User: The target is a flavodoxin domain-containing protein from Erysipelotrichales: MKIIVVYKSKTGFSEQYAKWIQTALNCDIIPLNQLKTLEGYDLVIYGAGLMAGKMNGLKDFKPYIQGQKTIIYATGAISKDATEIVDKIKNDNLSQFGKDVPFYYFEAGLDYDKLGFFSKKMLKMMYNSLKKKTDKTAEEIGMMEAIAHSHNYAKESDILPLIETVKQS

The starting minibinder is: SEEEKKEILRKAKEAFDSILEKVKERIEKGEYDSETFAMMVLLLAPVFKISDLSEDKQEVEYYTYLFLDLVIN

Predicted starting complex, target first:
């Protein structure tokens, strides 16, 4: 069975998971912007970051599928334990495929060194607004802490359920 | 009153959803400019209103997530 991982990553987290998957499966790997065809592959794994609940690059990726088995993973800022939100992300994004496709959610992080100028400026404004706010809710405190400094919740072991799904294909 | 809180909450969710949709459209076109940044700033007030007024913990987590994910990515 010939396998490829295709990824679209802005801050490196989706790429890190793609590299872990590639190593575990000993398969091909390519960024979406270099993909020309999926001809010759039996299974494709597509991974991307989320932007406000929407997976990056799905619209550009979907036309490449010509009958290959497809597995999808997303990386994002929310805890994987927020299962109702993860389910909503799955349903909102996978409706574009019109079929039942295995979906996995992996936790990412925040790396200030990889952010662009506007993202850094927005996070600074957001942090300052939260800092000034009195009577913060638990969600607002959590948001303030999540943007206070760089962090990385990516875990190599989180890919294991995806790997098992591939082995059982 | 509870009726006033419900109306304020409804309006805050409508404002958030409308502004968010416009921001997402601009980002998909690659328009990471000062206009897009200004629209993102406009999301702060409605997300704080939703966080303050909603009694649905999962609703608050959802809107908080959408906003955080937009800004970080």
């Amino acid at each position: 069975m010939k396998i490829i991982v295709v990824y679209k990553s802005k801050t490196g987290f989706s790429e890190q998971y793609a590299k872990w998957i590639q190593t575990a499966l000993n398969c091909d790997i390519i960024p979406l912007n270099q993909l020309k065809t999926l001809e010759g592959y039996d299974l494709v794994i597509y991974g991307a970051g989320l932007m406000a609940g929407k997976m990056n690059g799905l619209k550009d990726f979907k036309p490449y599928i010509q009958g290959q088995k497809t597995i999808i993973y997303a990386t994002g800022a929310i805890s994987k334990d927020a299962t109702e939100i993860v389910d909503k992300i799955k349903n909102d994004n996978l409706s574009q495929f019109g079929k039942d496709v295995p979906f996995y959610y992996f936790e990412a992080g925040l790396d200030y060194d990889k952010l662009g100028f506007f993202s850094k400026k927005m996070l600074k404004m957001m942090y300052n607004s939260l800092k000034k706010k009195t009577d913060k809710t638990a969600e607002e405190i959590g948001m303030m802490e999540a943007i206070a400094h760089s962090h990385n919740y990516a875990k190599e072991s989180d890919i294991l359920p995806l790997i098992e799904t591939v082995k059982q294909s | 009153s509870e009726e006033e809180k419900k109306e304020i909450l409804r309006k805050a969710k409508e404002a958030f959803d409308s502004i968010l949709e416009k921001v997402k459209e601009r980002i998909e076109k690659g328009e990471y400019d000062s206009e897009t940044f200004a629209m993102m700033v406009l999301l702060l007030a409605p997300v704080f209103k939703i966080s303050d007024l909603s009694e649905d913990k999962q609703e608050v987590e959802y809107y908080t997530y959408l906003f955080l994910d937009l800004v970080i990515n």

Where is the site?

Advisor: It spans the target's strand residues L50 and M51, the following loop to K54, and helical stretches at E84–D92, S119–L130 and E139–I147. All structures and binding effects here are computed, not measured.

User: The first round is T64R, in the binder's third helix. The start has no reliable pose, so T64 has no known partners. Briefly: T64R and binding?

Advisor: Predicted to improve it, so this becomes the running best. R64 lies against the target's M126, L130 and M143 and forms a salt bridge with E140. Its long stem and charged tip probably suit this greasy patch with an acidic rim, despite the target's K133 nearby.

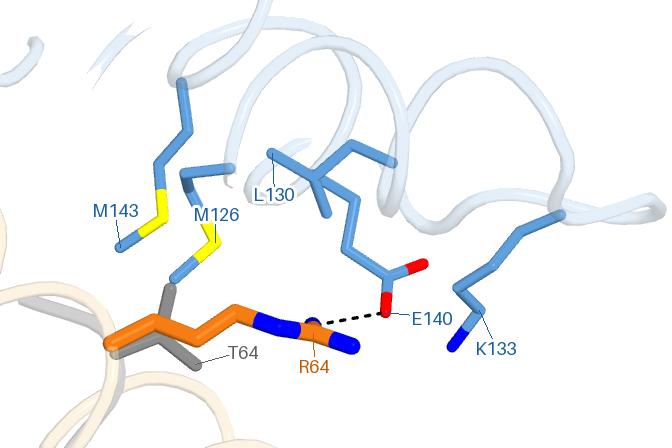
T64R near target M126, L130, K133, E140 and M143, with the old side chain gray (overlaid on the new pose), the new one orange and target residues blue. The close-ups each come from a single predicted structure, whose polar contacts are dashed; some don't hold up in repeat predictions, and the text doesn't count them.

User: Loop residue Y32 grazes the target's K10, and V41 in helix 2 rests on its M122. Explain what Y32K with V41A does.

Advisor: The pair greatly enhances predicted binding, and both replacements are kept. K32 has no lasting partner, A41 only brushes M122, and the binder's D69 and N73 lose the target's M51. These contacts don't explain the gain, and neither replacement can be credited alone.

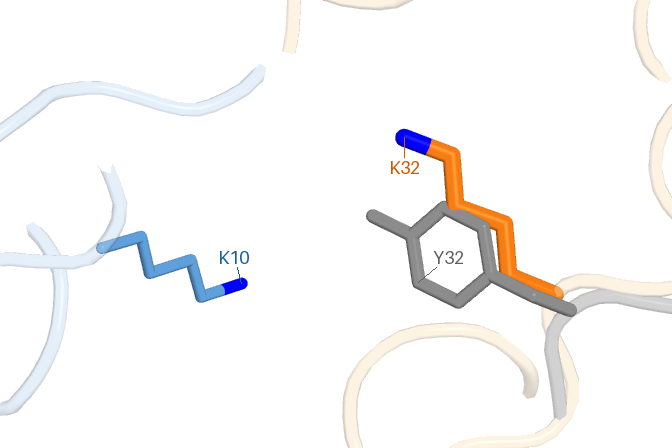
Y32K beside target K10.

User: Y65, in helix 3, nestles against the target's G53, I78, I85 and I89. So if I introduce Y65D, does binding go down?

Advisor: Yes, it is predicted to drop sharply, and no dependable pose remains. A short, charged side chain probably cannot replace a ring in this hydrophobic pocket.

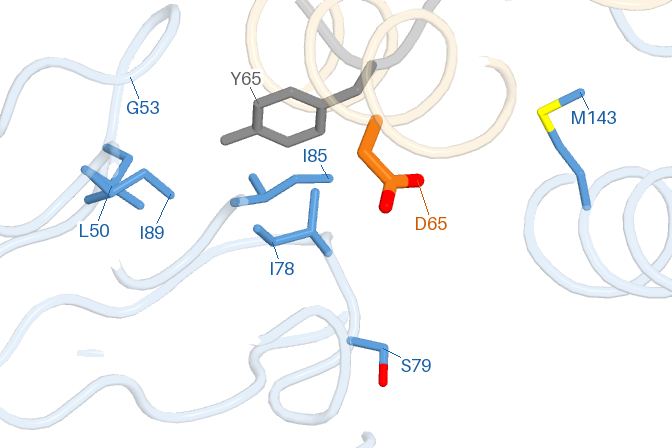
Y65D near target G53, I78, I85 and I89.

User: K24, in helix 1, touches the target's M51 and A52 and hydrogen-bonds to the A52 backbone. Briefly: K24Y and binding?

Advisor: Little predicted effect, so K24 stays. Y24 lies on M51 and K54. The hydrogen bond goes, as does the salt bridge from binder E28 to K54, but the ring's packing may compensate.

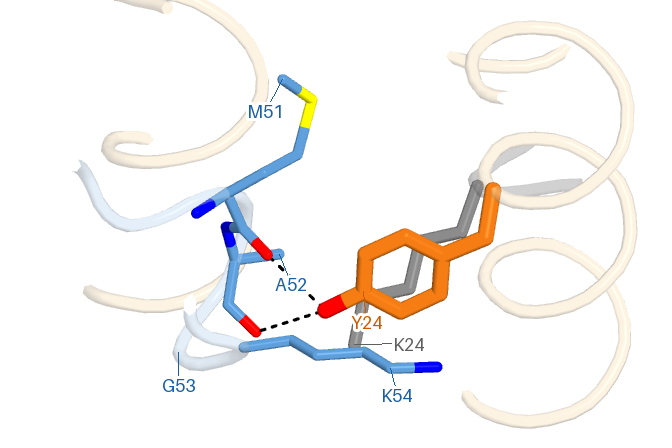
K24Y beside target M51, A52, G53 and K54.

User: L20, in helix 1, contacts the target's A52, and F48, in helix 2, covers its M126 and S129. Explain what L20V with F48K does.

Advisor: It impairs modelled binding and is discarded. V20 hardly reaches A52, K48 finds no stable partner, and binder V47 leaves M126. Lost hydrophobic cover is a plausible cause, though either replacement could be responsible.

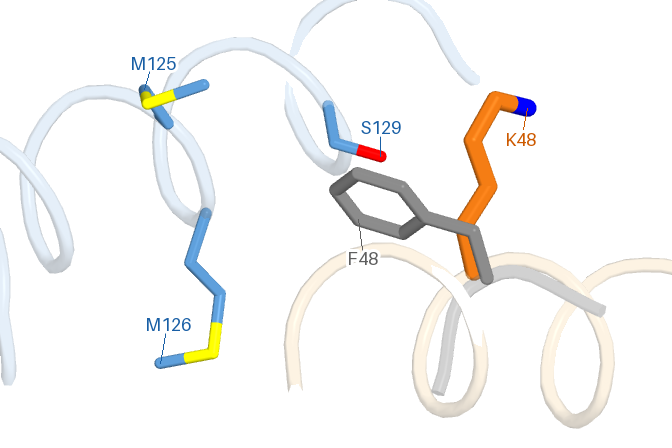
F48K near target M125, M126 and S129.

User: F67, in helix 3, sits on the target's M122 and M126. So if I introduce F67N, does binding go down?

Advisor: Yes, the prediction falls steeply, so F67 stays. N67 retains only M126, and the binder's V47 and R64 lose that residue. The flexible, nonpolar methionines probably need a broad ring more than a small amide.

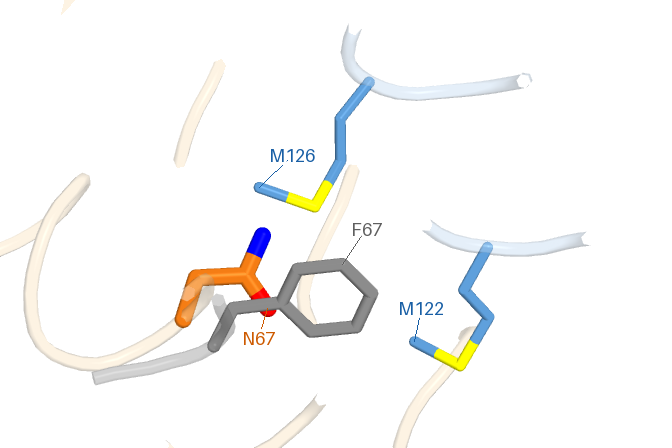
F67N beside target M122 and M126.

User: Q58, in helix 3, touches and hydrogen-bonds to the target's E84. Briefly: Q58D and binding?

Advisor: Essentially no computed effect, and it isn't kept. D58 gives up the hydrogen bond and puts a negative charge near E84. Water may soften that repulsion.

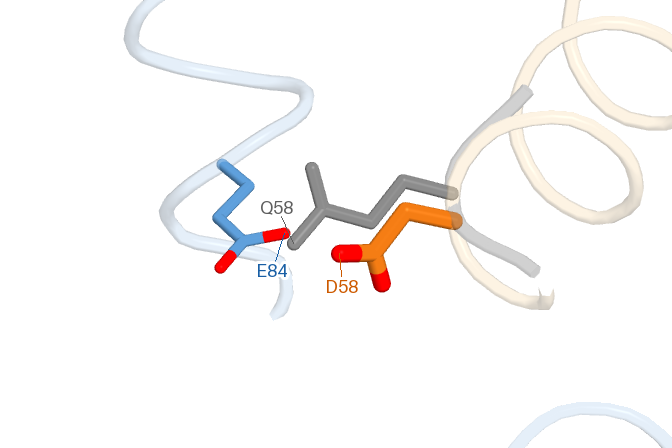
Q58D beside target E84.

User: L20 touches the target's A52, while Y62, in helix 3, leans on its K88 and hydrogen-bonds to D92. Explain what L20F with Y62Q does.

Advisor: It weakens predicted binding, so the running best stands. F20 still meets A52 and Q62 still meets K88, but the bond to D92 disappears, and binder K24 and L70 lose their hydrogen bond and packing, respectively, with A52. A bulkier residue 20 might disturb that loop, or the ring at 62 might be missed.

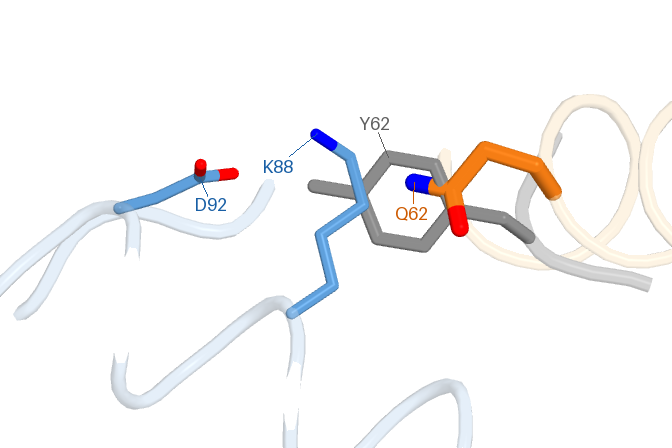
Y62Q near target K88 and D92.

User: Back to Q58 and its hydrogen bond with the target's E84. So if I introduce Q58H, does binding go down?

Advisor: No, it is expected to hold steady, and Q58 remains. H58 preserves both the packing and the hydrogen bond, so histidine seems an adequate polar substitute.

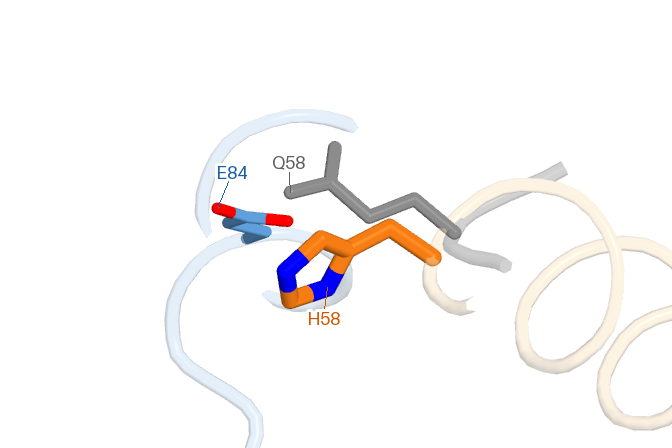
Q58H beside target E84.

User: Y62 again, with its target partners K88 and D92. Briefly: Y62F and binding?

Advisor: No real change is predicted, so Y62 stays. F62 still lies along K88 but cannot bond to D92. That bond looks dispensable, so its loss alone is unlikely to explain the result for L20F with Y62Q.

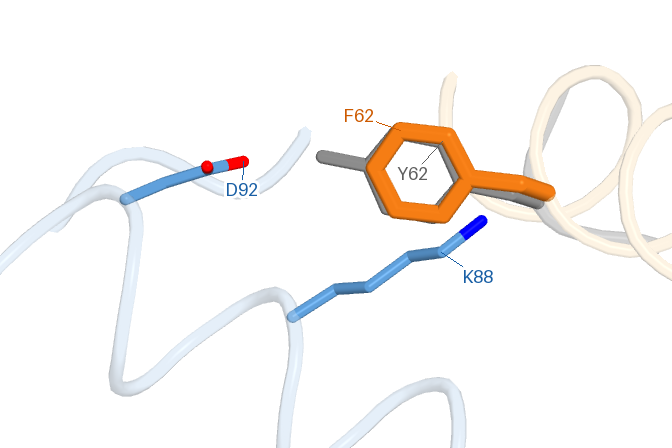
Y62F near target K88 and D92.

User: A41 just grazes the target's M122, and L70, in helix 3, rests on its A52. Explain what A41D with L70R does.

Advisor: It severely impairs predicted binding and is dropped. The binder no longer settles into a credible pose. Both replacements bring charge to nonpolar contacts, which is probably costly, but their shares can't be separated.

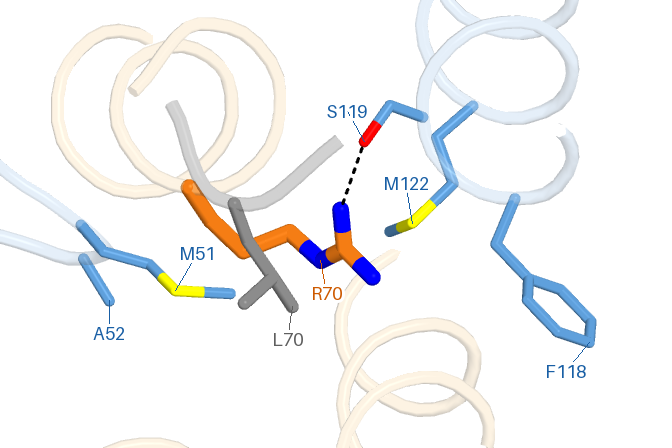
L70R near target M51, A52, F118, S119 and M122.

User: L68, in helix 3, fits against the target's M126, M143 and I147. So if I introduce L68I, does binding go down?

Advisor: No, predicted binding goes up, giving a new running best. I68 meets the same residues, while binder N73 regains the target's M51 and binder E61 is no longer in a like-charge pairing with target E139. Isoleucine's different branching may seat the helix more snugly.

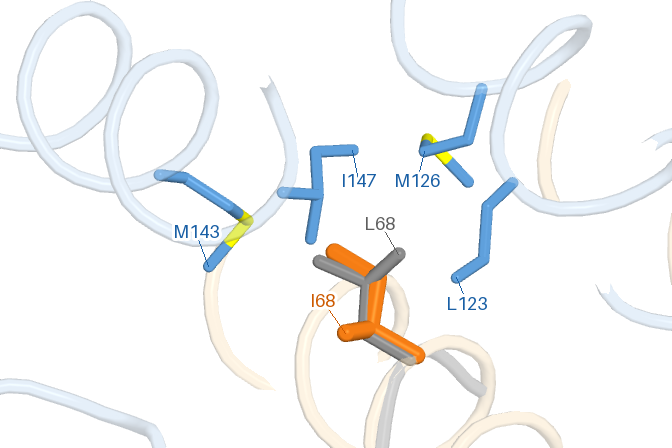
L68I among target L123, M126, M143 and I147.

User: In this design, Y65 touches the target's G53, I78, I85 and I89 and also hydrogen-bonds to the G53 backbone. Briefly: Y65D and binding now?

Advisor: Predicted to impair it greatly, so Y65 stays. There is a pose this time, but D65 reaches only I78, and binder V47 and R64 leave the target's M126. Both tests suggest that the tyrosine anchors the helix.

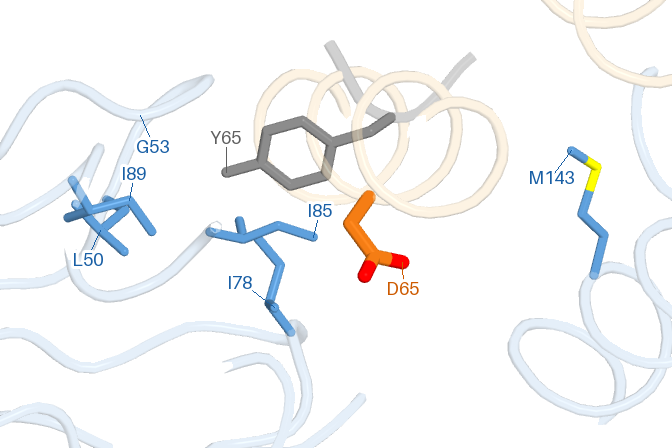
Y65D near target L50, G53, I78, I85, I89 and M143.

User: K24 now touches the target's M51, A52 and K54 and bonds to the A52 backbone, while V60, in helix 3, has no regular partner. Explain what K24R with V60A does.

Advisor: It lowers computed binding and isn't adopted. R24 keeps the hydrogen bond and K54 but loses the packing on M51 and A52. A60 makes no lasting contact, and binder R64 loses the target's M143. Thinner packing may be the cause, though V60A could act indirectly.

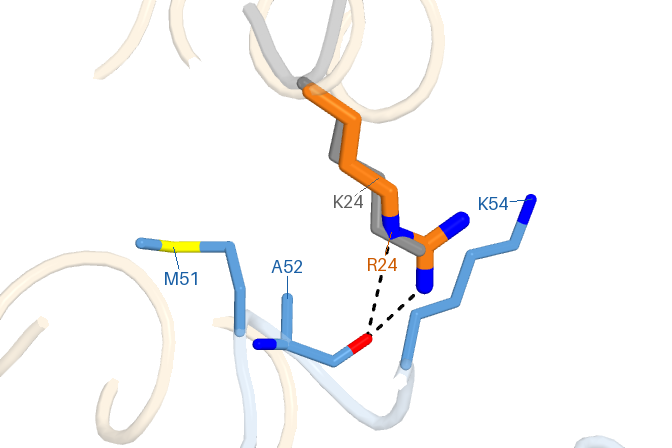
K24R beside target M51, A52 and K54.

User: Q58 still touches and hydrogen-bonds to the target's E84. So if I introduce Q58I, does binding go down?

Advisor: Yes, it is predicted to drop, so Q58 is retained. I58 touches E84 without bonding, and binder N73 loses the target's M51. Since aspartate also lacks the bond yet is tolerated, the likelier problem is a branched, nonpolar side chain in a polar spot.

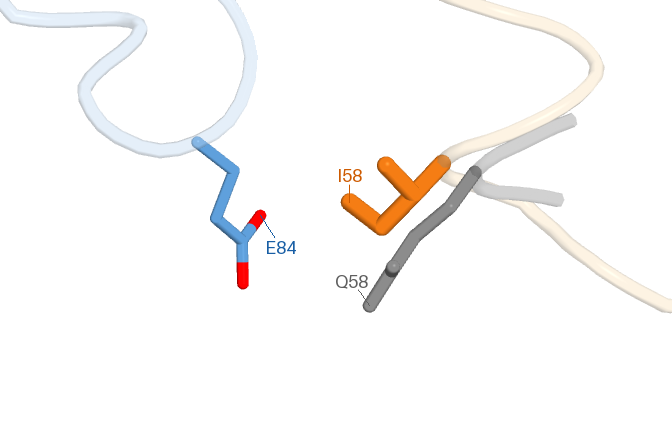
Q58I beside target E84.

User: Which design comes out best overall?

Advisor: The one carrying Y32K, V41A, T64R and L68I, which has a confidently modelled interface and far better predicted binding than the start: SEEEKKEILRKAKEAFDSILEKVKERIEKGEKDSETFAMMALLLAPVFKISDLSEDKQEVEYYRYLFIDLVIN

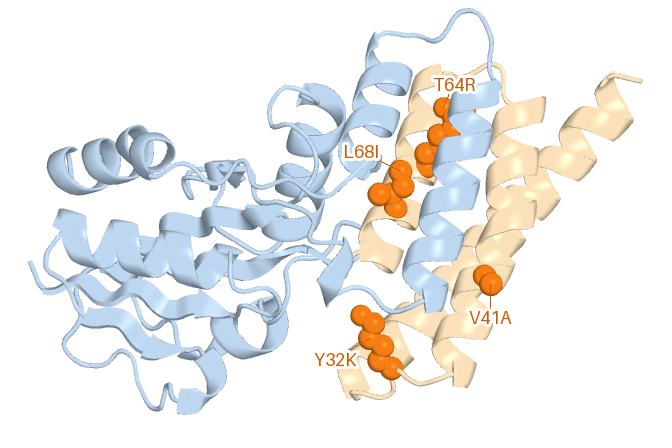
The final complex, target pale blue and binder pale orange, with side chains that differ from the start as orange spheres.

User: What does this target want from a binder?

Advisor: The predictions favor a largely hydrophobic face on helix 3. That means tyrosine at 65 for the pocket lined by the target's I78, I85 and I89, phenylalanine at 67 over M122 and M126, and isoleucine rather than leucine at 68 against M143 and I147. Arginine at 64 adds both packing and a salt bridge to E140.

Around that core, they favor a polar residue at binder position 58, accept either tyrosine or phenylalanine at 62, and accept lysine or tyrosine at 24. Paired replacements give weaker support for K32 with A41, and for keeping F48 and L70 nonpolar. Avoid aspartate at 65, asparagine at 67, isoleucine at 58, and adding charges at 41 and 70 together.